The site posed a mixed chemical problem: a binder had to cover aromatic and aliphatic side chains, accommodate the charges around them, and pair with exposed backbone on a strand and a loop. The target was a putative Fe-Mo cluster-binding NifX family protein from Pectinatus, and the binder was a nanobody. All structures and binding effects here were inferred by computation, not observed.

Target sequence: MSYKIAAASSDGERVDRHFGHADLFYIAEVADDETYQLTGKRTLKSPCRHGIHDLQEMQKAVEVIADCRYVLCEAIGAGAATVLEQCRITPLETDELITKAIENIILYRKRFKKMQCAAPTT

Starting nanobody: EVQLVESGGGLVQPGGSLTLSCAASGSISIFDTVAWYRQAPGKKRELVAGIVGYPTAKYMDSVKGRFTISRDNAKNSVYLQMNSLRAEDTAVYYCAAIYVRRLGEEYWGQGTLVTVSS

Folding the sequences together gives this model.
Amino acid sequence: MSYKIAAASSDGERVDRHFGHADLFYIAEVADDETYQLTGKRTLKSPCRHGIHDLQEMQKAVEVIADCRYVLCEAIGAGAATVLEQCRITPLETDELITKAIENIILYRKRFKKMQCAAPTT
Amino acid sequence: EVQLVESGGGLVQPGGSLTLSCAASGSISIFDTVAWYRQAPGKKRELVAGIVGYPTAKYMDSVKGRFTISRDNAKNSVYLQMNSLRAEDTAVYYCAAIYVRRLGEEYWGQGTLVTVSS
């Protein structure tokens, strides 16, 4: 199953933004065959004041990337990380090249590819 | 910096049950993945069960339906409930925690022996 990765980046090359201050996300799509493409970018309406400081502003940022499985950022605070995980978006802290970080996610998921999920216990 | 200590291993008859525990010396909430591995004598260590992201639990085929992995972040603990044990489940079981948020840092316990024998 394909999935999307958002990267908090100022230049489209490195993950170089804290989640709380990111206003630009580059989007990658990873296919079932583990190939990937950078497919676009998304802007958050600038928090021209002071970045993401409260729940409403944080939810707006999360909505911009709501279809993503992972978000790459240089750093993320515990509150934002909690909100993202409640939305089933896994935050990843890194300062690597976006392409390297994506490849690391693909390799990580490959470790579990041959295992089977248990039935959900909702 | 985080130490993991497994417990709950022992000798059990085929068809029996054991619960393994893995106590962490610090918070496990920062780890994206917690997992149990096992290594039988003369064999390679193999992944048995893992919680990979939220709320996904995954199992190797041979233990699915018999084993249940769980984590309790409030108690900094990971568990493996093992039911319907078979002789081929005999192995040293290792707890692992993976901090994927920072380049996949991995922490491992020393292992607890499970012997399934008549």

Numbering is sequential along each chain and follows no antibody scheme. Each design was compared with the reference, meaning the best design so far, initially the starting nanobody.

## Design 1: A57->P

A57 in CDR2 made a backbone hydrogen bond with target A118. The A57->P variant's predicted affinity stayed about level with the reference, which was kept. Proline only grazed target Q116, C117 and A118, and binder K64 lost its hydrogen bond to Q116, suggesting that neither bond was essential.

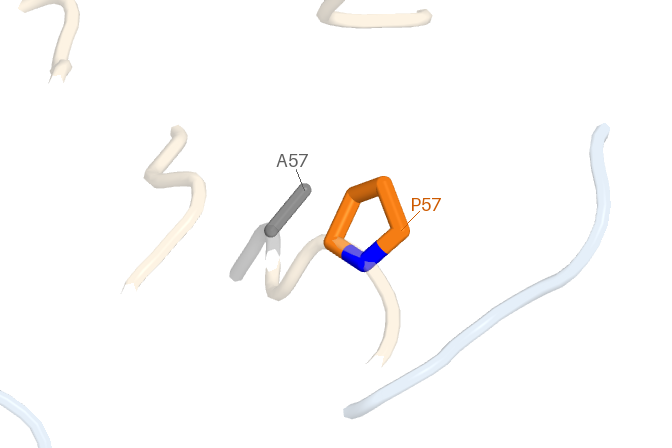
A57->P, with the old side chain gray and the new one orange; target residues, blue in close-ups, are too distant to appear here. These views use one predicted model apiece and draw its polar contacts as dashes; the text goes by what most predictions agree on, which may be fewer bonds.

## Design 2: G50->L

G50 in CDR2 made only glancing contact with target M115. Variant G50->L behaved in the model as a compromised binder and was set aside. It could not be placed reliably on the target, perhaps because there was too little room for leucine.

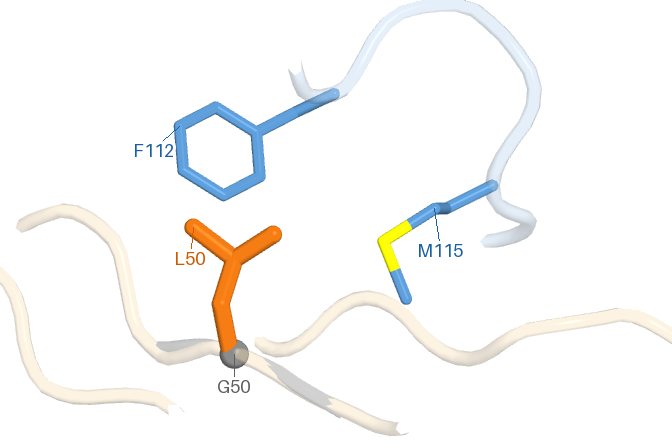
G50->L laid onto the earlier design's pose, beside target F112 and M115.

## Design 3: P55->D

P55 in CDR2 scarcely reached target R88. According to the prediction, the P55->D variant bound the target far better than the reference, and it took over that role.

D55 formed a salt bridge with target R109. Binder D32, A35 and Y54 gained packing against target T90, F112 and R69, respectively, while binder K64, V100 and R101 gave up contacts. Pairing a carboxylate with arginine probably helped, although removing proline may also have let the loop settle differently.

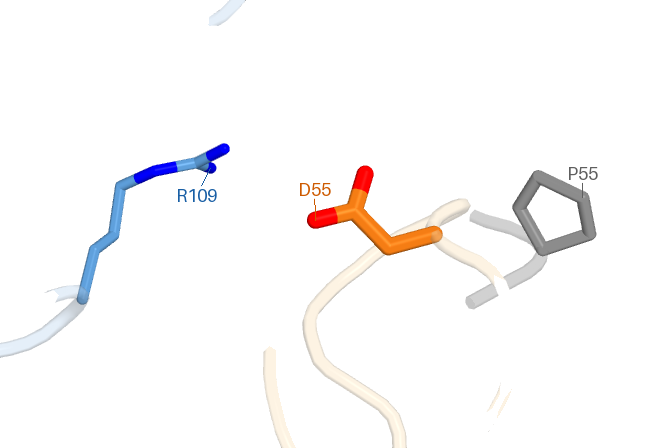
P55->D beside target R109, with the old binder laid onto the new pose.

## Design 4: T33->E

T33 in CDR1 rested against target Y108 and F112. Under T33->E, predicted binding was far worse, and threonine stayed. No dependable pose emerged. A longer, charged side chain would plausibly pay heavily for shedding water beside these aromatic rings.

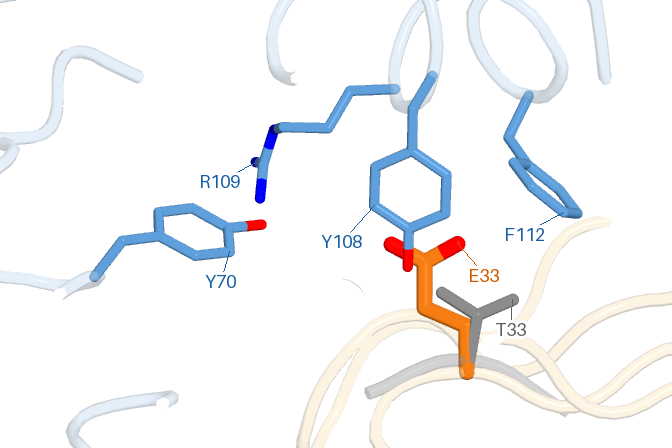
T33->E laid onto the earlier design's pose, with target Y70, Y108, R109 and F112.

## Design 5: G104->F

Binder G104 in CDR3 only brushed target N104. The change G104->F tended to improve computed binding and was carried into the reference.

The new ring lay against target L92, N104, I105 and Y108. Binder V100 and R101 regained packing on target Y108 and P91, respectively, while binder D32 lost contact with target R69 and T90. Phenylalanine probably covered a largely nonpolar patch between strand and helix that glycine had left open.

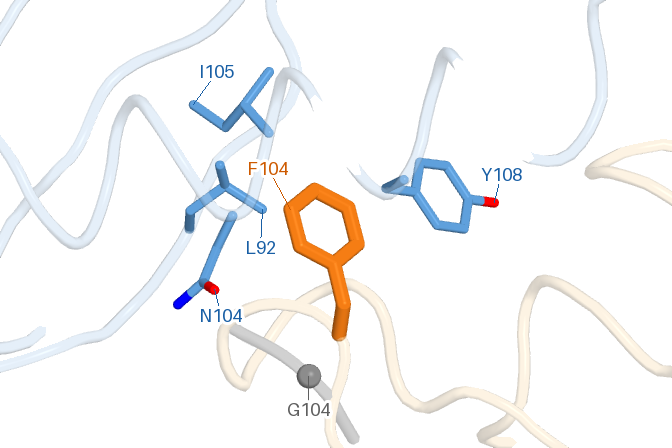
G104->F among target L92, N104, I105 and Y108.

## Design 6: R101->K

R101 in CDR3 lay along target P91 and E93 and made a backbone hydrogen bond with E93. The R101->K variant's predicted affinity sank far below that of the reference. Its placement was uncertain. Because lysine kept the positive charge, charge alone seemed insufficient here.

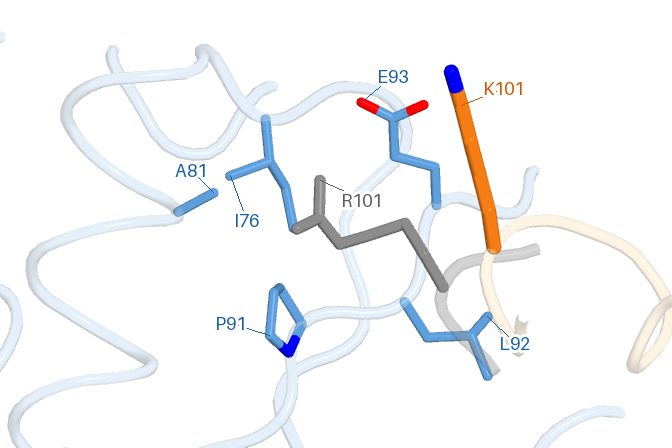
R101->K with target I76, A81, P91, L92 and E93.

## Design 7: R101->S

This change put a small polar residue where binder R101 had met target P91 and E93. Variant R101->S behaved as a poorer binder in the calculation, so arginine remained. Serine preserved the backbone bond to E93 but lost the packing, which suggested that arginine's side chain contributed beyond the backbone pairing.

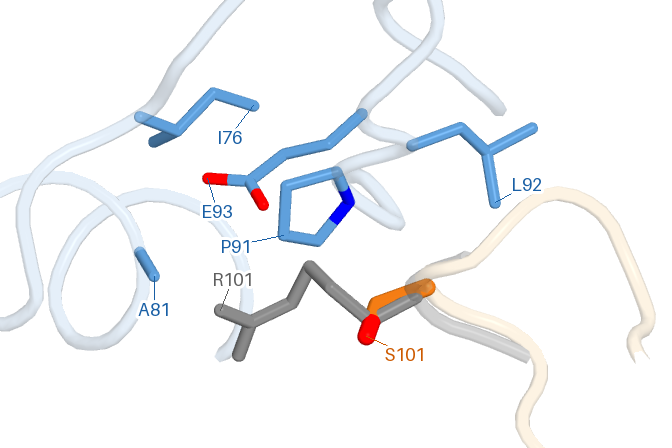
R101->S near target I76, A81, P91, L92 and E93.

## Design 8: Y59->F

Y59 in CDR2 paired with the backbone of target Q116 and touched A118, A119 and P120. According to the prediction, the Y59->F variant bound much like the reference, which stood. Phenylalanine kept the backbone bond and the A118 contact. Binder A57 gained a backbone bond to A118, while binder K58 lost packing on Q116. The hydroxyl appeared dispensable.

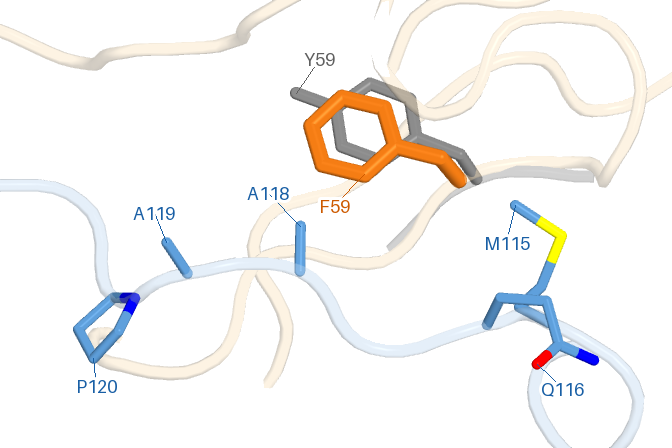
Y59->F beside target M115, Q116, A118, A119 and P120.

## Design 9: F104->E

Binder F104 covered target L92, N104, I105 and Y108. Under F104->E, modelled binding was much worse, and phenylalanine was retained. Glutamate found no lasting partner, and neighboring V100, R101 and L103 lost packing, which new contacts from CDR1 and CDR2 did not offset. As with glycine, the likely problem was poor coverage of the nonpolar patch, now compounded by a charge.

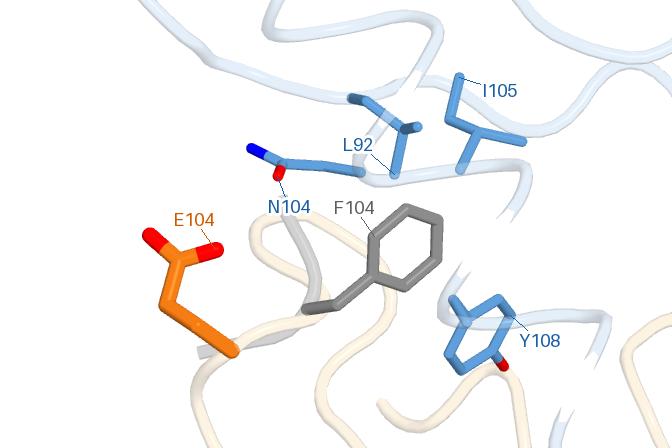
F104->E with target L92, N104, I105 and Y108.

## Design 10: R101->W

A bulky aromatic residue replaced binder R101, which had lain against target P91 and E93. In the prediction, R101->W worsened binding greatly, and it was dropped.

Tryptophan touched target A81 and P91 and kept the backbone bond to E93. Binder D32 gained polar contacts, but binder L103 came away from target T94 and A101, and framework Y37 lost its hydrogen bond to target R111. The rigid ring may have shifted CDR3. Taken with lysine and serine, this pointed to a need for arginine's particular combination of reach, flexibility and a flat charged tip.

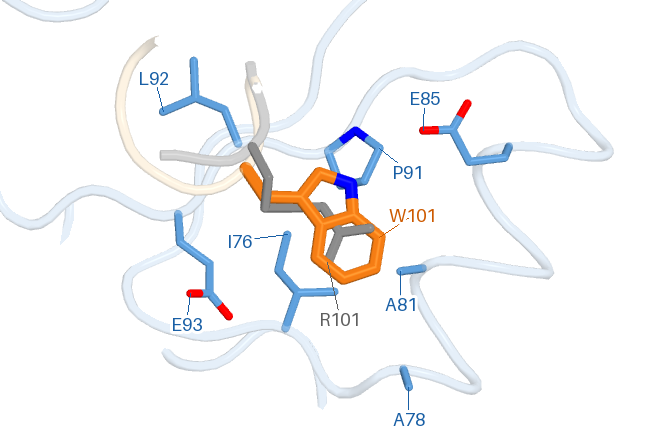
R101->W among target residues including A81, E85, P91 and E93.

## Design 11: V52->Y

V52 in CDR2 leaned on target F112. The V52->Y variant's computed affinity remained roughly level with the reference, so valine stayed. Tyrosine reached target Y108 as well as F112, and the contacts did not explain why the extra packing brought no benefit.

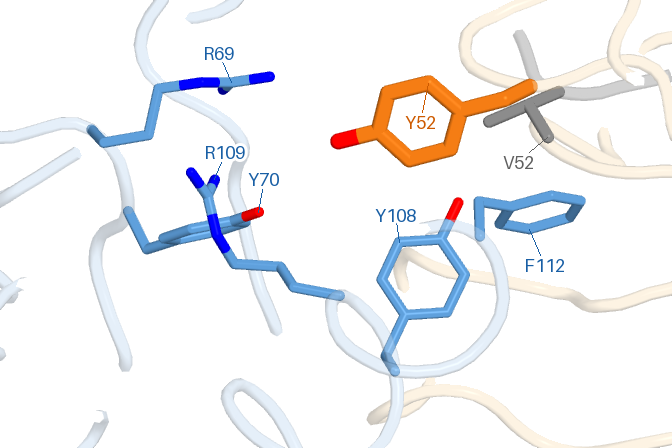
V52->Y with target R69, Y70, Y108, R109 and F112.

## Design 12: L103->I

L103 in CDR3 sat against target T94, A101 and N104. Variant L103->I behaved as a weaker binder in the model and was not kept. Isoleucine held T94 and N104 but missed A101, and binder Y37 and R101 lost contacts with target R111 and P91, respectively. Branching closer to the backbone probably spoiled the fit despite similar hydrophobicity.

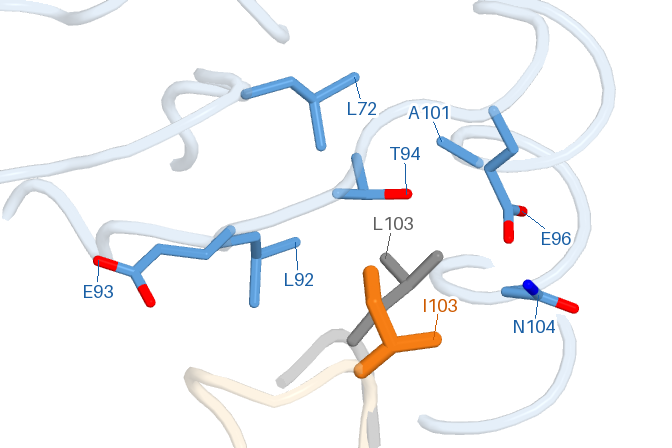
L103->I among target residues including L92, T94, A101 and N104.

## Design 13: T33->G

In this reference, binder T33 hydrogen-bonded to target Y108 and touched F112. According to the prediction, the T33->G variant bound worse than the reference, which stayed in place. Glycine made no persistent contact, and binder D61, V100 and F104 also lost interactions. Together with the glutamate result, this suggested a preference for a small, neutral side chain able to pack and hydrogen-bond.

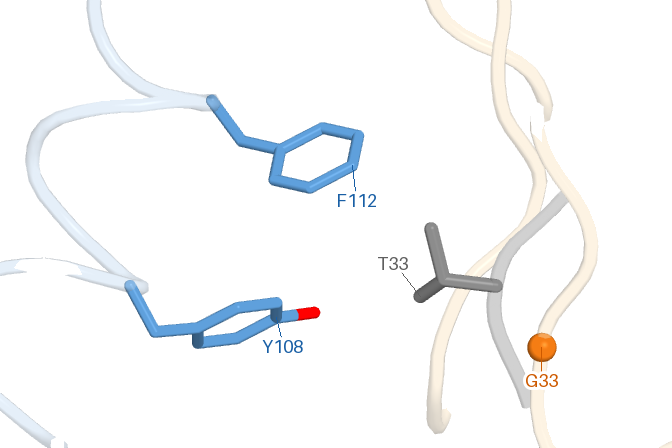
T33->G beside target Y108 and F112.

## Design 14: G53->N

G53 in CDR2 had no stable contact with the target. Under G53->N, predicted binding was better, and this design became the reference. Asparagine added a hydrogen bond to target Y108 with no other contacts altered. Its short amide probably supplied a polar partner for the tyrosine without disturbing the packing around the ring.

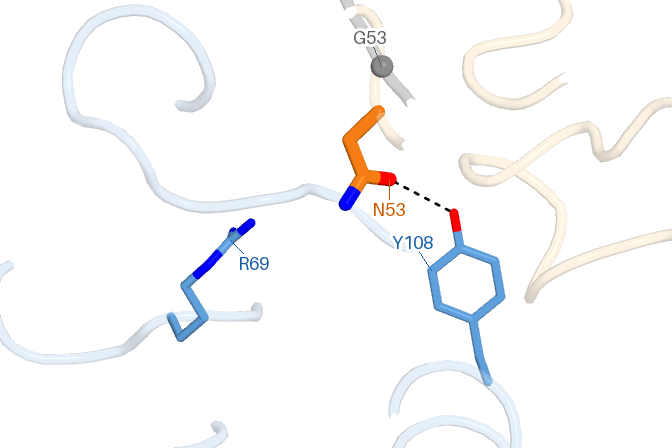
G53->N near target R69 and Y108.

## Design 15: K58->I

K58 in CDR2 stretched along target M115, Q116 and C117. The change K58->I sharply worsened computed binding and was discarded.

Of those partners, isoleucine kept only M115. Binder Y59 lost its backbone bond to target Q116 and its packing on A118, and binder N53 lost its bond to target Y108, although binder I98 gained contact with target F112. Lysine's long, unbranched chain may have helped align the target loop with CDR2.

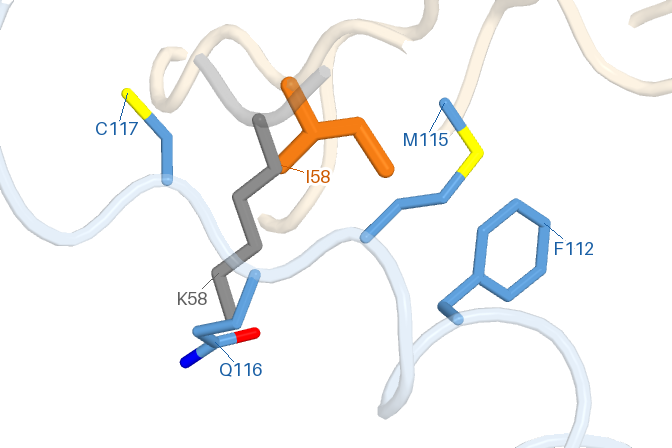
K58->I with target F112, M115, Q116 and C117.

## Design 16: A57->R

Binder A57 now only skimmed target Q116, C117 and A118. The A57->R variant's predicted affinity stayed close to that of the reference, and alanine remained. Arginine made a backbone bond with A118, and binder K58 gained a hydrogen bond to the backbone of target F112. Neither involved the new side chain, which seemed to add little.

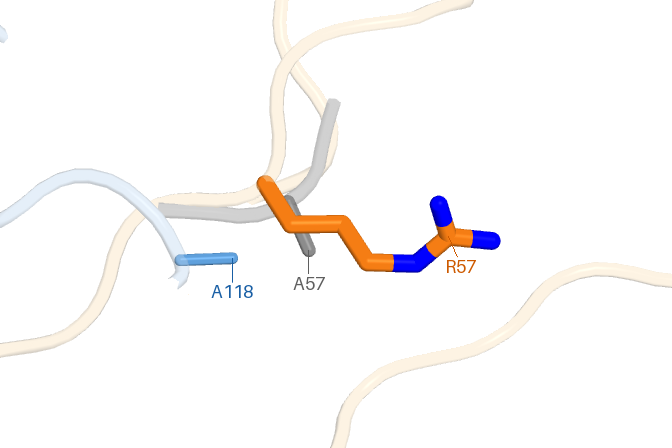
A57->R beside target A118.

## Design 17: A57->L

Leucine replaced the same alanine, at the fringe of target Q116, C117 and A118. Variant A57->L behaved in the model as a binder about equivalent to the reference and was not adopted. It gained the same hydrogen bonds as the arginine variant. With proline, arginine and leucine all tolerated, side-chain identity appeared to matter little here.

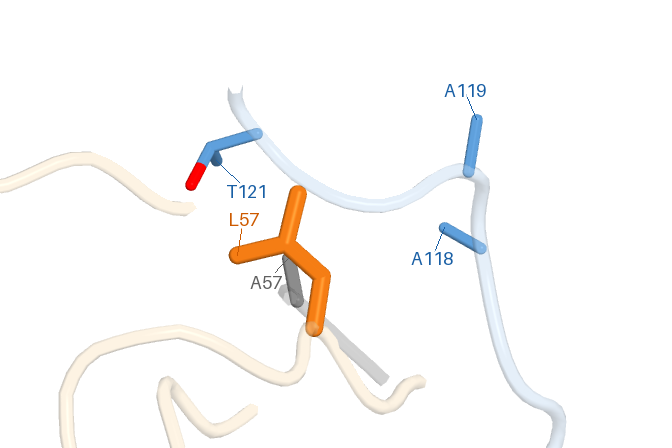
A57->L beside target A118, A119 and T121.

## The best design and the target's preferences

The best design carried G53->N + P55->D + G104->F and was predicted to bind far better than the start, with a confidently modelled interface.

Final nanobody: EVQLVESGGGLVQPGGSLTLSCAASGSISIFDTVAWYRQAPGKKRELVAGIVNYDTAKYMDSVKGRFTISRDNAKNSVYLQMNSLRAEDTAVYYCAAIYVRRLFEEYWGQGTLVTVSS

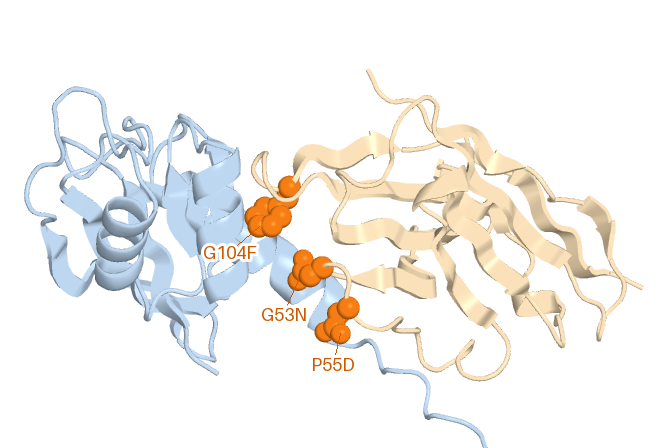
The whole final complex, with the target pale blue, the binder pale orange and the side chains that differ from the start as orange spheres.

The predictions favored a CDR3 that covered the target's strand and adjoining helix with well-fitted side chains. That meant phenylalanine at binder position 104 against target L92, I105 and Y108, leucine at 103 reaching target T94 and A101, and arginine at 101 along target P91 and E93.

Around target Y108 and F112, they favored compact, neutral hydrogen-bonding residues, namely binder T33 and N53. Aspartate was strongly preferred to proline at binder position 55, although its salt bridge to target R109 was absent from the final model, leaving the cause uncertain. The target loop from M115 to A118 was best served by binder K58 and backbone pairing at 59, where tyrosine and phenylalanine were interchangeable. Binder positions 52 and 57 tolerated the replacements tried without gaining from them.

For the binder, the predictions argued against glutamate at 33 or 104, removing the side chain at 33, adding bulk at 50, and branching near the backbone at 58 or 103. They also disfavored every replacement tried for R101, even lysine.